# A minibinder at the surface of LptE

The target was LptE, the outer membrane lipoprotein component of the lipopolysaccharide export system, from Alphaproteobacteria.

Target sequence: MWSSDRRTLLAGLAALPLAACGFTPVYAPDGPGTAMRGRVAYRAPDTPEGFRLRAQLENRLGRVEQGDYLLTVRLDITEDALAISSAQDVNRYNVLGRADWTLTRPGGDTPVARGSVDTFTAYSASGTTVATRQAQGAARDRLAIALADLIVTELILAAP

Starting binder sequence: IRLILYQLRQNSRQFREFLRQRRERREQQGGQPPPEQEEEDERREEQFQEMNQQLHALAQALAA

Here is the predicted structure of the unmutated complex.
């Protein structure tokens, strides 16, 4: 199972430049993203991360009060603490997020599409308590934005 | 762009598995890991984080 991480990572990275020459822009007027723009209402958790995720979704796909679709998102954000027991040492925290999304039509509970995305980031716990809380907030904001961007991309790929 | 999403999912899956395995090793060792193992674990964490950031940046560049 464990091949050299360098070889596996390098092979994956080398393939990406060649793919860029053949891609279709998502923002094209007739692209899948355009078909959904301005037609989606959103429901997300009433948390700082939920508000940030919703704001990013609205930036990407537009906002309506009553749309052709309702996008509902559930968030699960956890932190993985590293070396906290070393009190005097600099610590890092991994922040992991998962978003489960469901696209429905108004009045219907049967999903038109559904999926899940996950990603992660990190912040440093070095410095004062105030600095650490600010770093944590920034990391959770970055995570919410990244999850929203992944949801948009999956919606674009799933649109007929 | 589908290849980039696949790589993001694989990197995220591998990262979560790495964290699980690290936690199990530390429990087996009684919470006192060898210094060389700690250095290797930190290096691998940085590699996962760096790859994740690069893939997200690439996905954003291609979507622009």
């Amino acid at each position: 199972m464990w091949s050299s991480d360098r070889r596996t990572l390098l092979a994956g990275l080398a393939a990406l430049p060649l793919a860029a020459c053949g891609f279709t822009p998502v923002y094209a007027p007739d692209g899948p993203g355009t078909a959904m723009r301005g037609r989606v209402a959103y429901r997300a958790p009433d948390t700082p991360e939920g508000f940030r995720l919703r704001a990013q979704l609205e930036n990407r796909l537009g906002r309506v009060e009553q749309g052709d679709y309702l996008l509902t998102v559930r968030l699960d954000i956890t932190e993985d603490a590293l070396a906290i027991s070393s009190a005097q040492d600099v610590n890092r925290y991994n922040v992991l997020g998962r978003a489960d999304w469901t696209l429905t039509r108004p009045g219907g509970d049967t999903p038109v599409a559904r999926g899940s995305v996950d990603t992660f980031t990190a912040y440093s716990a070095s410095g004062t308590t105030v600095a650490t809380r600010q770093a944590q907030g920034a990391a959770r904001d970055r995570l919410a934005i990244a999850l929203a961007d992944l949801i948009v991309t999956e919606l674009i790929l799933a649109a007929p | 762009i589908r290849l980039i999403l696949y790589q993001l999912r694989q990197n995220s899956r591998q990262f979560r598995e790495f964290l699980r395995q690290r936690r199990e090793r530390r429990e087996q060792q009684g919470g006192q890991p060898p210094p060389e193992q700690e250095e290797e674990d930190e290096r691998r964490e940085e590699q996962f984080q760096e790859m994740n950031q690069q893939l997200h940046a690439l996905a954003q560049a291609l979507a622009a």

All structures and effects described here are predictions from modelling, and none has been checked by experiment.

## The strand face around target F120

The first mutant, S12R with Q49F, was a poorer predicted binder than the starting design, which remained the template for further mutation. In binder helix 1, S12 had hydrogen-bonded to target D118 and rested against F120; arginine formed a salt bridge with D118 and reached L96 and G97. In helix 2, F49 kept the glutamine's packing against target F120, T121 and A122 but lost its hydrogen bonds to N94 and the T121 backbone. The binder shifted, and its R9 lost a salt bridge with target E154. The polar losses may have outweighed the gains.

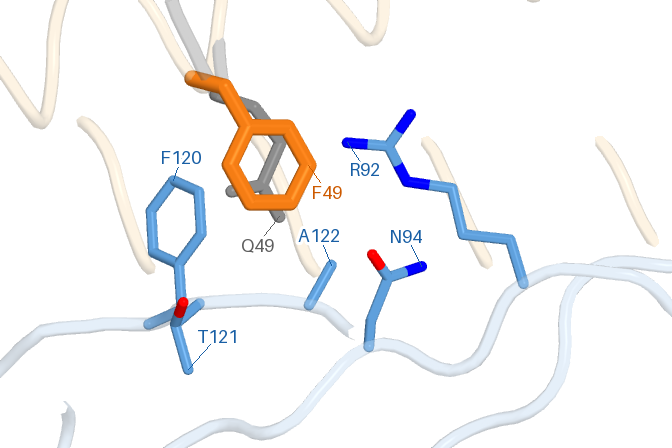
Q49F beside target R92, N94 and F120–A122, with the old side chain in gray, the new one in orange and target residues in blue. In every panel, a dashed line is a polar contact in that particular model; some don't hold up in repeat predictions, and the text doesn't count them.

N52Y with A63P was computed to be strongly unfavorable, and the mutant could not be placed reliably on the target. Binder N52 had hydrogen-bonded to target T119 and the F120 backbone while lying against F120, whereas A63 had no lasting contact. Tyrosine may have been too large, or proline may have disturbed the end of helix 2.

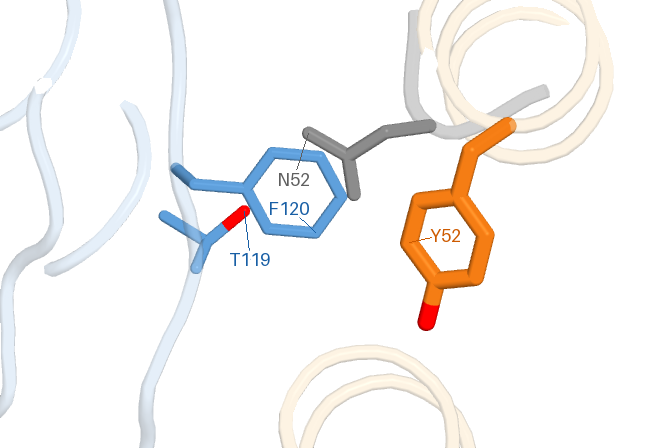
N52Y near target T119 and F120, with the mutant overlaid on the template's pose.

Predicted binding was reduced by R22Y with Q49S. Binder residue 22 exchanged a salt bridge with target D80 for packing against L82 and I84. The short S49 hydrogen-bonded to target R92 but gave up N94 and the F120–A122 stretch. The binder moved, and its S12 and F48 also lost touch with F120, suggesting that poorer coverage of this ring was costly.

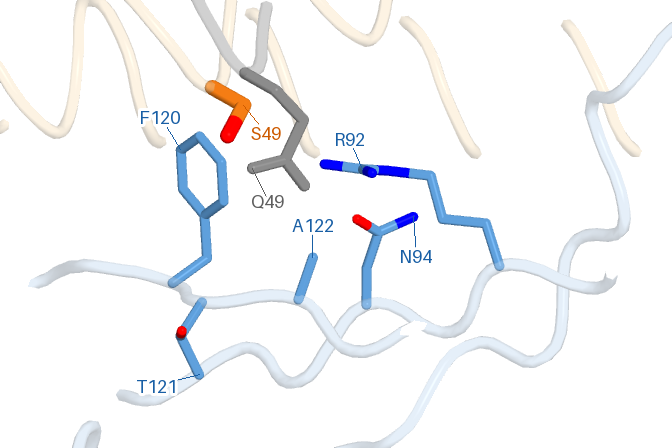
Q49S with target R92, N94 and F120–A122.

The modelled interface deteriorated with E45R and L62M. Binder R45 preserved the glutamate's hydrogen bond to target N94 and added packing against L82, but brought a positive charge close to R92. Binder Q49 also lost its hold on target T121. Repulsion was a plausible cause, although the mutation at 62, where neither residue engaged the target, was not tested separately.

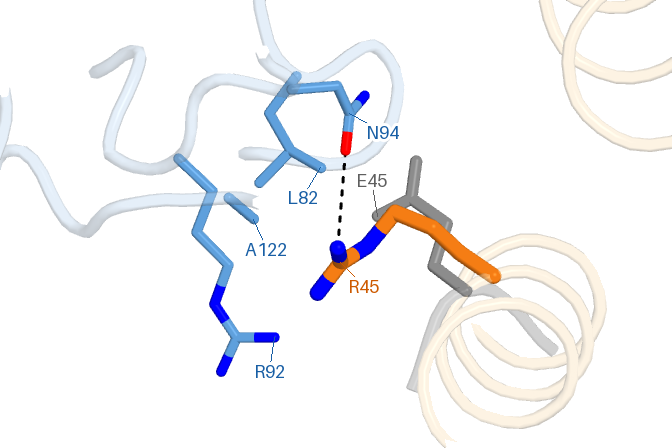
E45R among target L82, R92, N94 and A122.

The mutant carrying N52H and L62N was expected to be a much weaker binder. No dependable pose emerged. Histidine may have fitted the site at target T119 and F120 less well than asparagine, while N62, a poorer helix former than leucine, may have destabilized the binder itself.

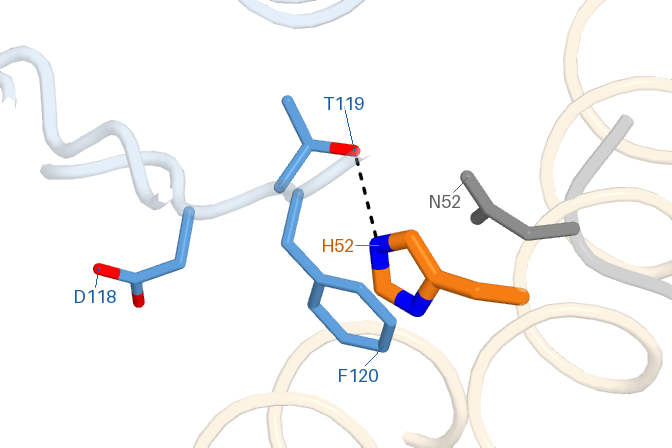
N52H beside target D118, T119 and F120.

Pairing N52H with S12F also gave a poorer predicted binder. This mutant did retain a pose, so histidine at 52 did not by itself rule one out. H52 kept the hydrogen bond to target T119 and the packing against F120, but not the bond to the F120 backbone. F12 spread across target L96 and D118–F120, losing the serine's hydrogen bond, and binder H56 disengaged from T119. The larger rings apparently did not repay the lost polar contacts.

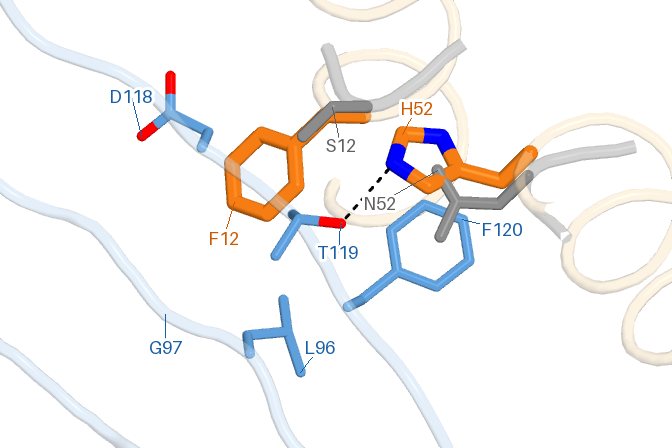
S12F and N52H with target L96, G97 and D118–F120.

## The binder's ends and the target helix

With Q21N and A63L, predicted binding was essentially unchanged, and the template stayed as it was. Binder position 21 made no sustained contact in either form. L63 reached target V26 and T153, which alanine had not, but this added hydrophobic contact brought the pair no evident benefit.

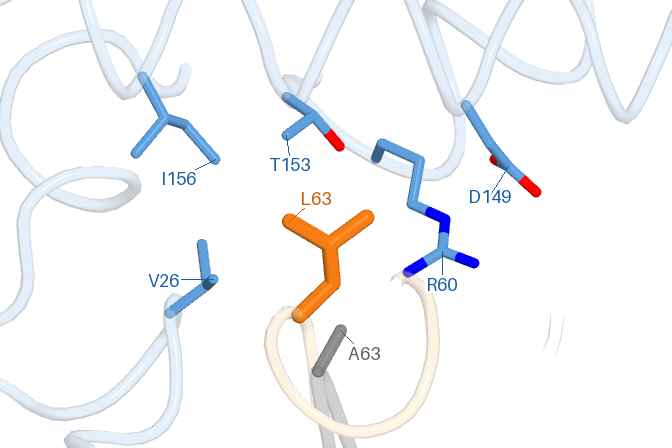
A63L near target V26, R60, D149, T153 and I156.

I1W with R44M was computed to be unfavorable. Binder I1 had lain against T153 and L157 on the target helix, whereas tryptophan kept only T153. An aliphatic side chain may suit this patch better, though the mutation at 44, which had no persistent contact before or after, could also have contributed.

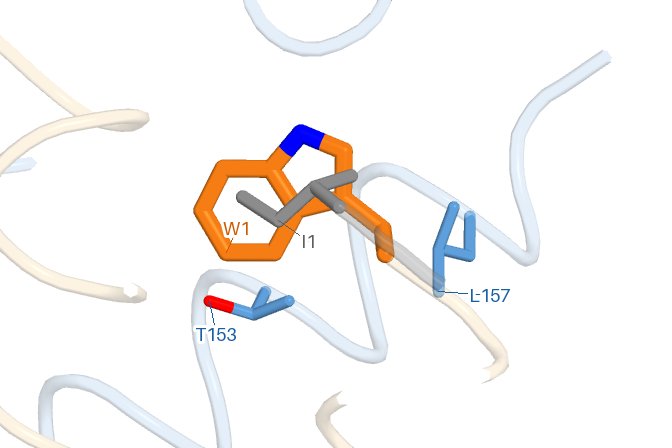
I1W beside target T153 and L157.

## The D118 region and the periphery

The modelled interface neither improved nor deteriorated appreciably with S12A and L62A, and neither mutation was kept. Binder A12 packed against target D118 and F120 without the serine's hydrogen bond, while A62 only grazed target F23. That hydrogen bond thus seemed dispensable when the side chain stayed small.

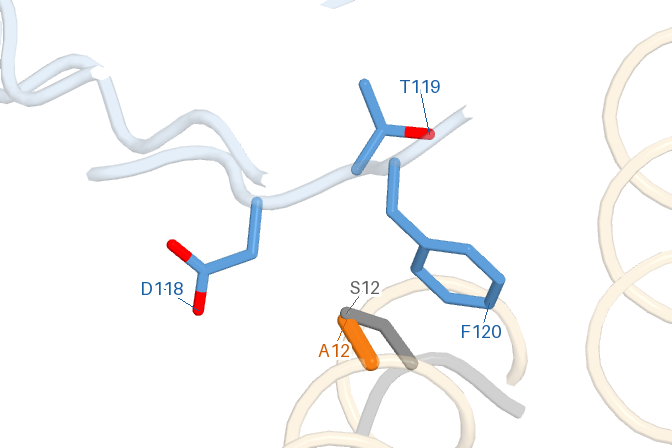
S12A with target D118, T119 and F120.

Q7M alone gave a poorer predicted binder. Neither side chain at this helix 1 position held a contact with the target, so the contacts left the result unexplained.

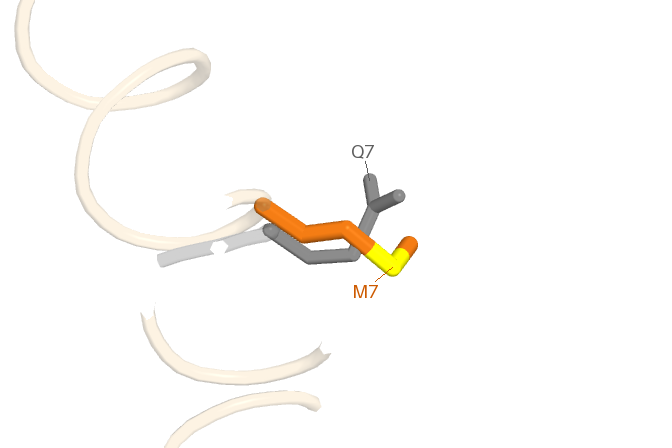
Q7M, with no target residue near enough to be shown.

R44E, also made alone, reduced predicted binding. Neither arginine nor glutamate engaged the target steadily, yet the pose shifted, and binder H56 traded packing against target T119 for A146. The charge reversal may have acted indirectly, since it added an acid to an already glutamate-rich part of helix 2.

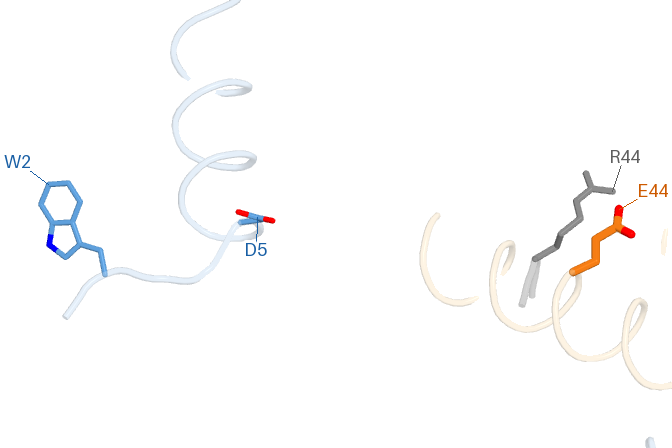
R44E with target W2 and D5.

A weaker binder was expected from R44H with F48L. Binder position 44 again formed no stable contact. F48 had packed against target F120, which leucine scarcely reached, so the loss of an aromatic pairing was a likely contributor. Binder R9 also lost its hydrogen bond to the target S116 backbone.

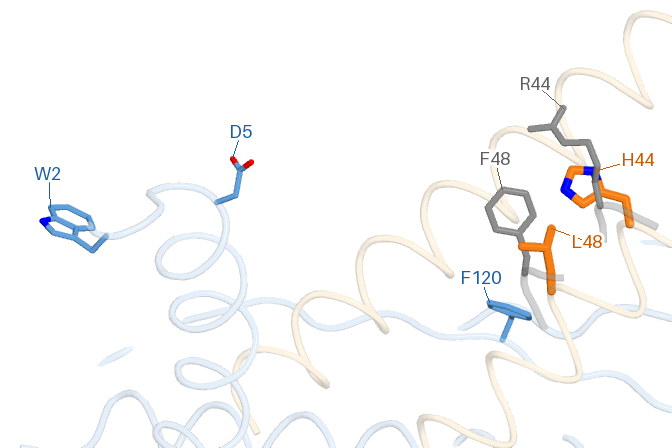
F48L and R44H with target W2, D5 and F120.

The combination of L3M and R16M was computed to be unfavorable. Binder position 3 stayed clear of the interface. R16 had laid its side chain against target L96 and hydrogen-bonded to the G97 backbone, whereas methionine merely brushed D118. The site probably benefited from both the reach and the polar tip of arginine.

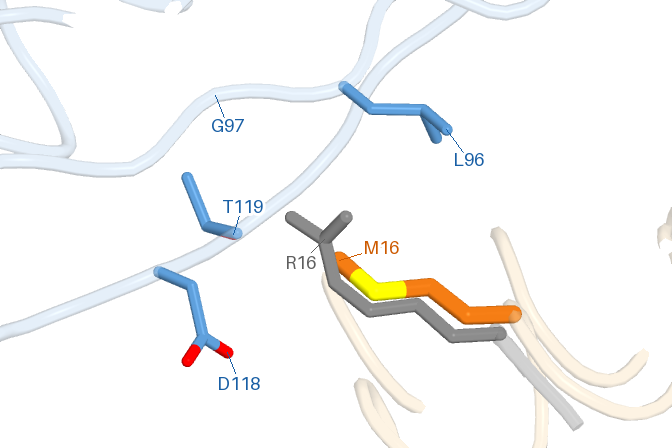
R16M near target L96, G97, D118 and T119.

## Across the strands and helices

S12T with Q60Y produced a better predicted binder, which became the template. Binder T12 lost the hydrogen bond to target D118 but packed along D118, T119 and F120. Binder Y60 replaced a hydrogen bond to target D149 with packing against D149 and R60. Meanwhile binder R16 exchanged its G97 backbone bond for a salt bridge with target D118, and binder R23 paired with D80. Broader packing may have helped, but these salt bridges had also appeared in mutants that brought no gain, and neither mutation could be credited alone.

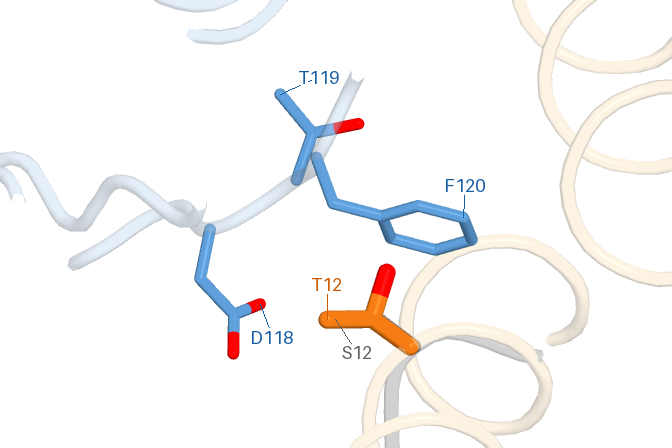
S12T beside target D118, T119 and F120.

Predicted binding was improved further by Q49H, which was carried into the template. Like glutamine, histidine hydrogen-bonded to target N94 and packed against F120, T121 and A122, although the bond to the T121 backbone disappeared. The contacts alone did not account for the gain. A flat, less flexible polar ring may have served both roles well, whereas phenylalanine had lacked the N94 bond and serine had lacked both that bond and the packing.

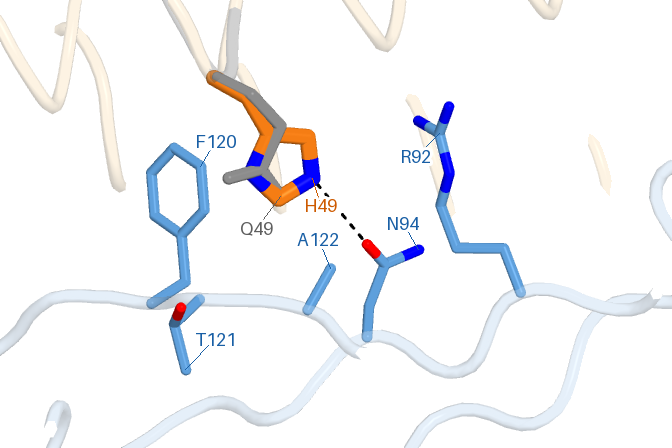
Q49H with target R92, N94 and F120–A122, with the previous binder overlaid on the new pose.

The modelled interface improved with I1L and A64Q, and both were retained. Binder L1 packed against target T153 and L157 just as isoleucine had, and neither residue at 64 made a lasting contact. A subtly better fit of leucine was possible, but the contacts offered no clear reason.

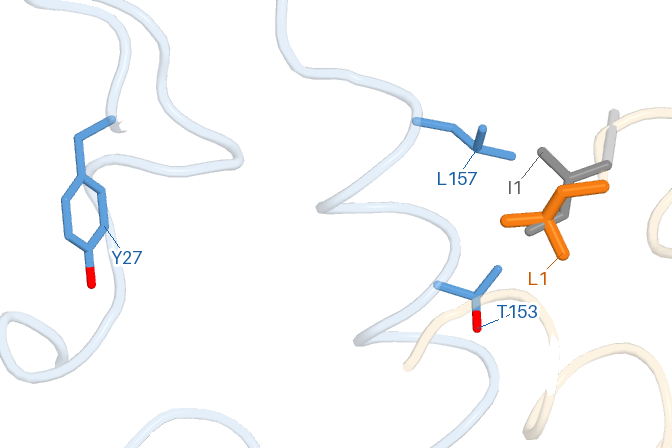
I1L near target Y27, T153 and L157.

## What the predictions favored at LptE

The best design carried I1L, S12T, Q49H, Q60Y and A64Q. It was a far better predicted binder than the starting design, and its interface was modelled with confidence.

Final binder sequence: LRLILYQLRQNTRQFREFLRQRRERREQQGGQPPPEQEEEDERREEQFHEMNQQLHALAYALAQ

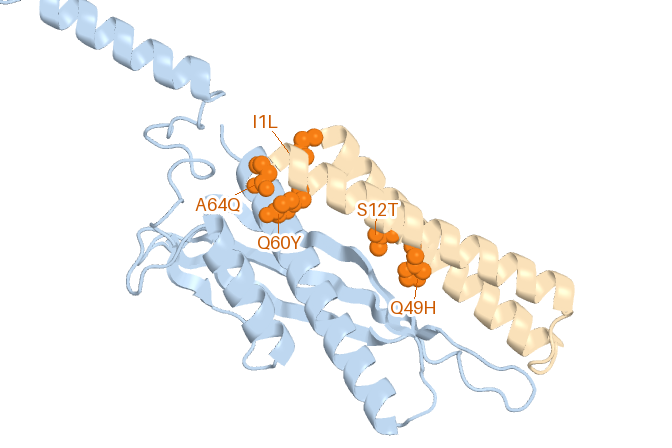
The final complex, with the target in pale blue, the binder in pale orange and side chains that differ from the start as orange spheres.

The predictions favored a binder that surrounded target F120, using a small residue such as threonine at 12, phenylalanines at 15 and 48, histidine at 49 and asparagine at 52. Polar groups accompanied this packing: binder E45 and H49 bonded to target N94, and N52 and H56 to T119. Binder arginines 9, 16 and 23 met target acids E154, D118 and D80. On the target helices, aliphatic residues at binder 1 and 5 covered T153 and L157, while Y60 lay against target R60 and D149.

The models argued against bulky residues at binder 12 and 52, tryptophan at 1, a positive charge at 45, methionine at 16, leucine at 48, and side chains at 49 that abandoned target N94. Proline at 63 and asparagine at 62 were also suspect. These warnings came from paired mutations and remain inferences. Only Q49H was shown to be favorable on its own, while Q7M and R44E showed that even positions without steady target contact could reduce predicted binding.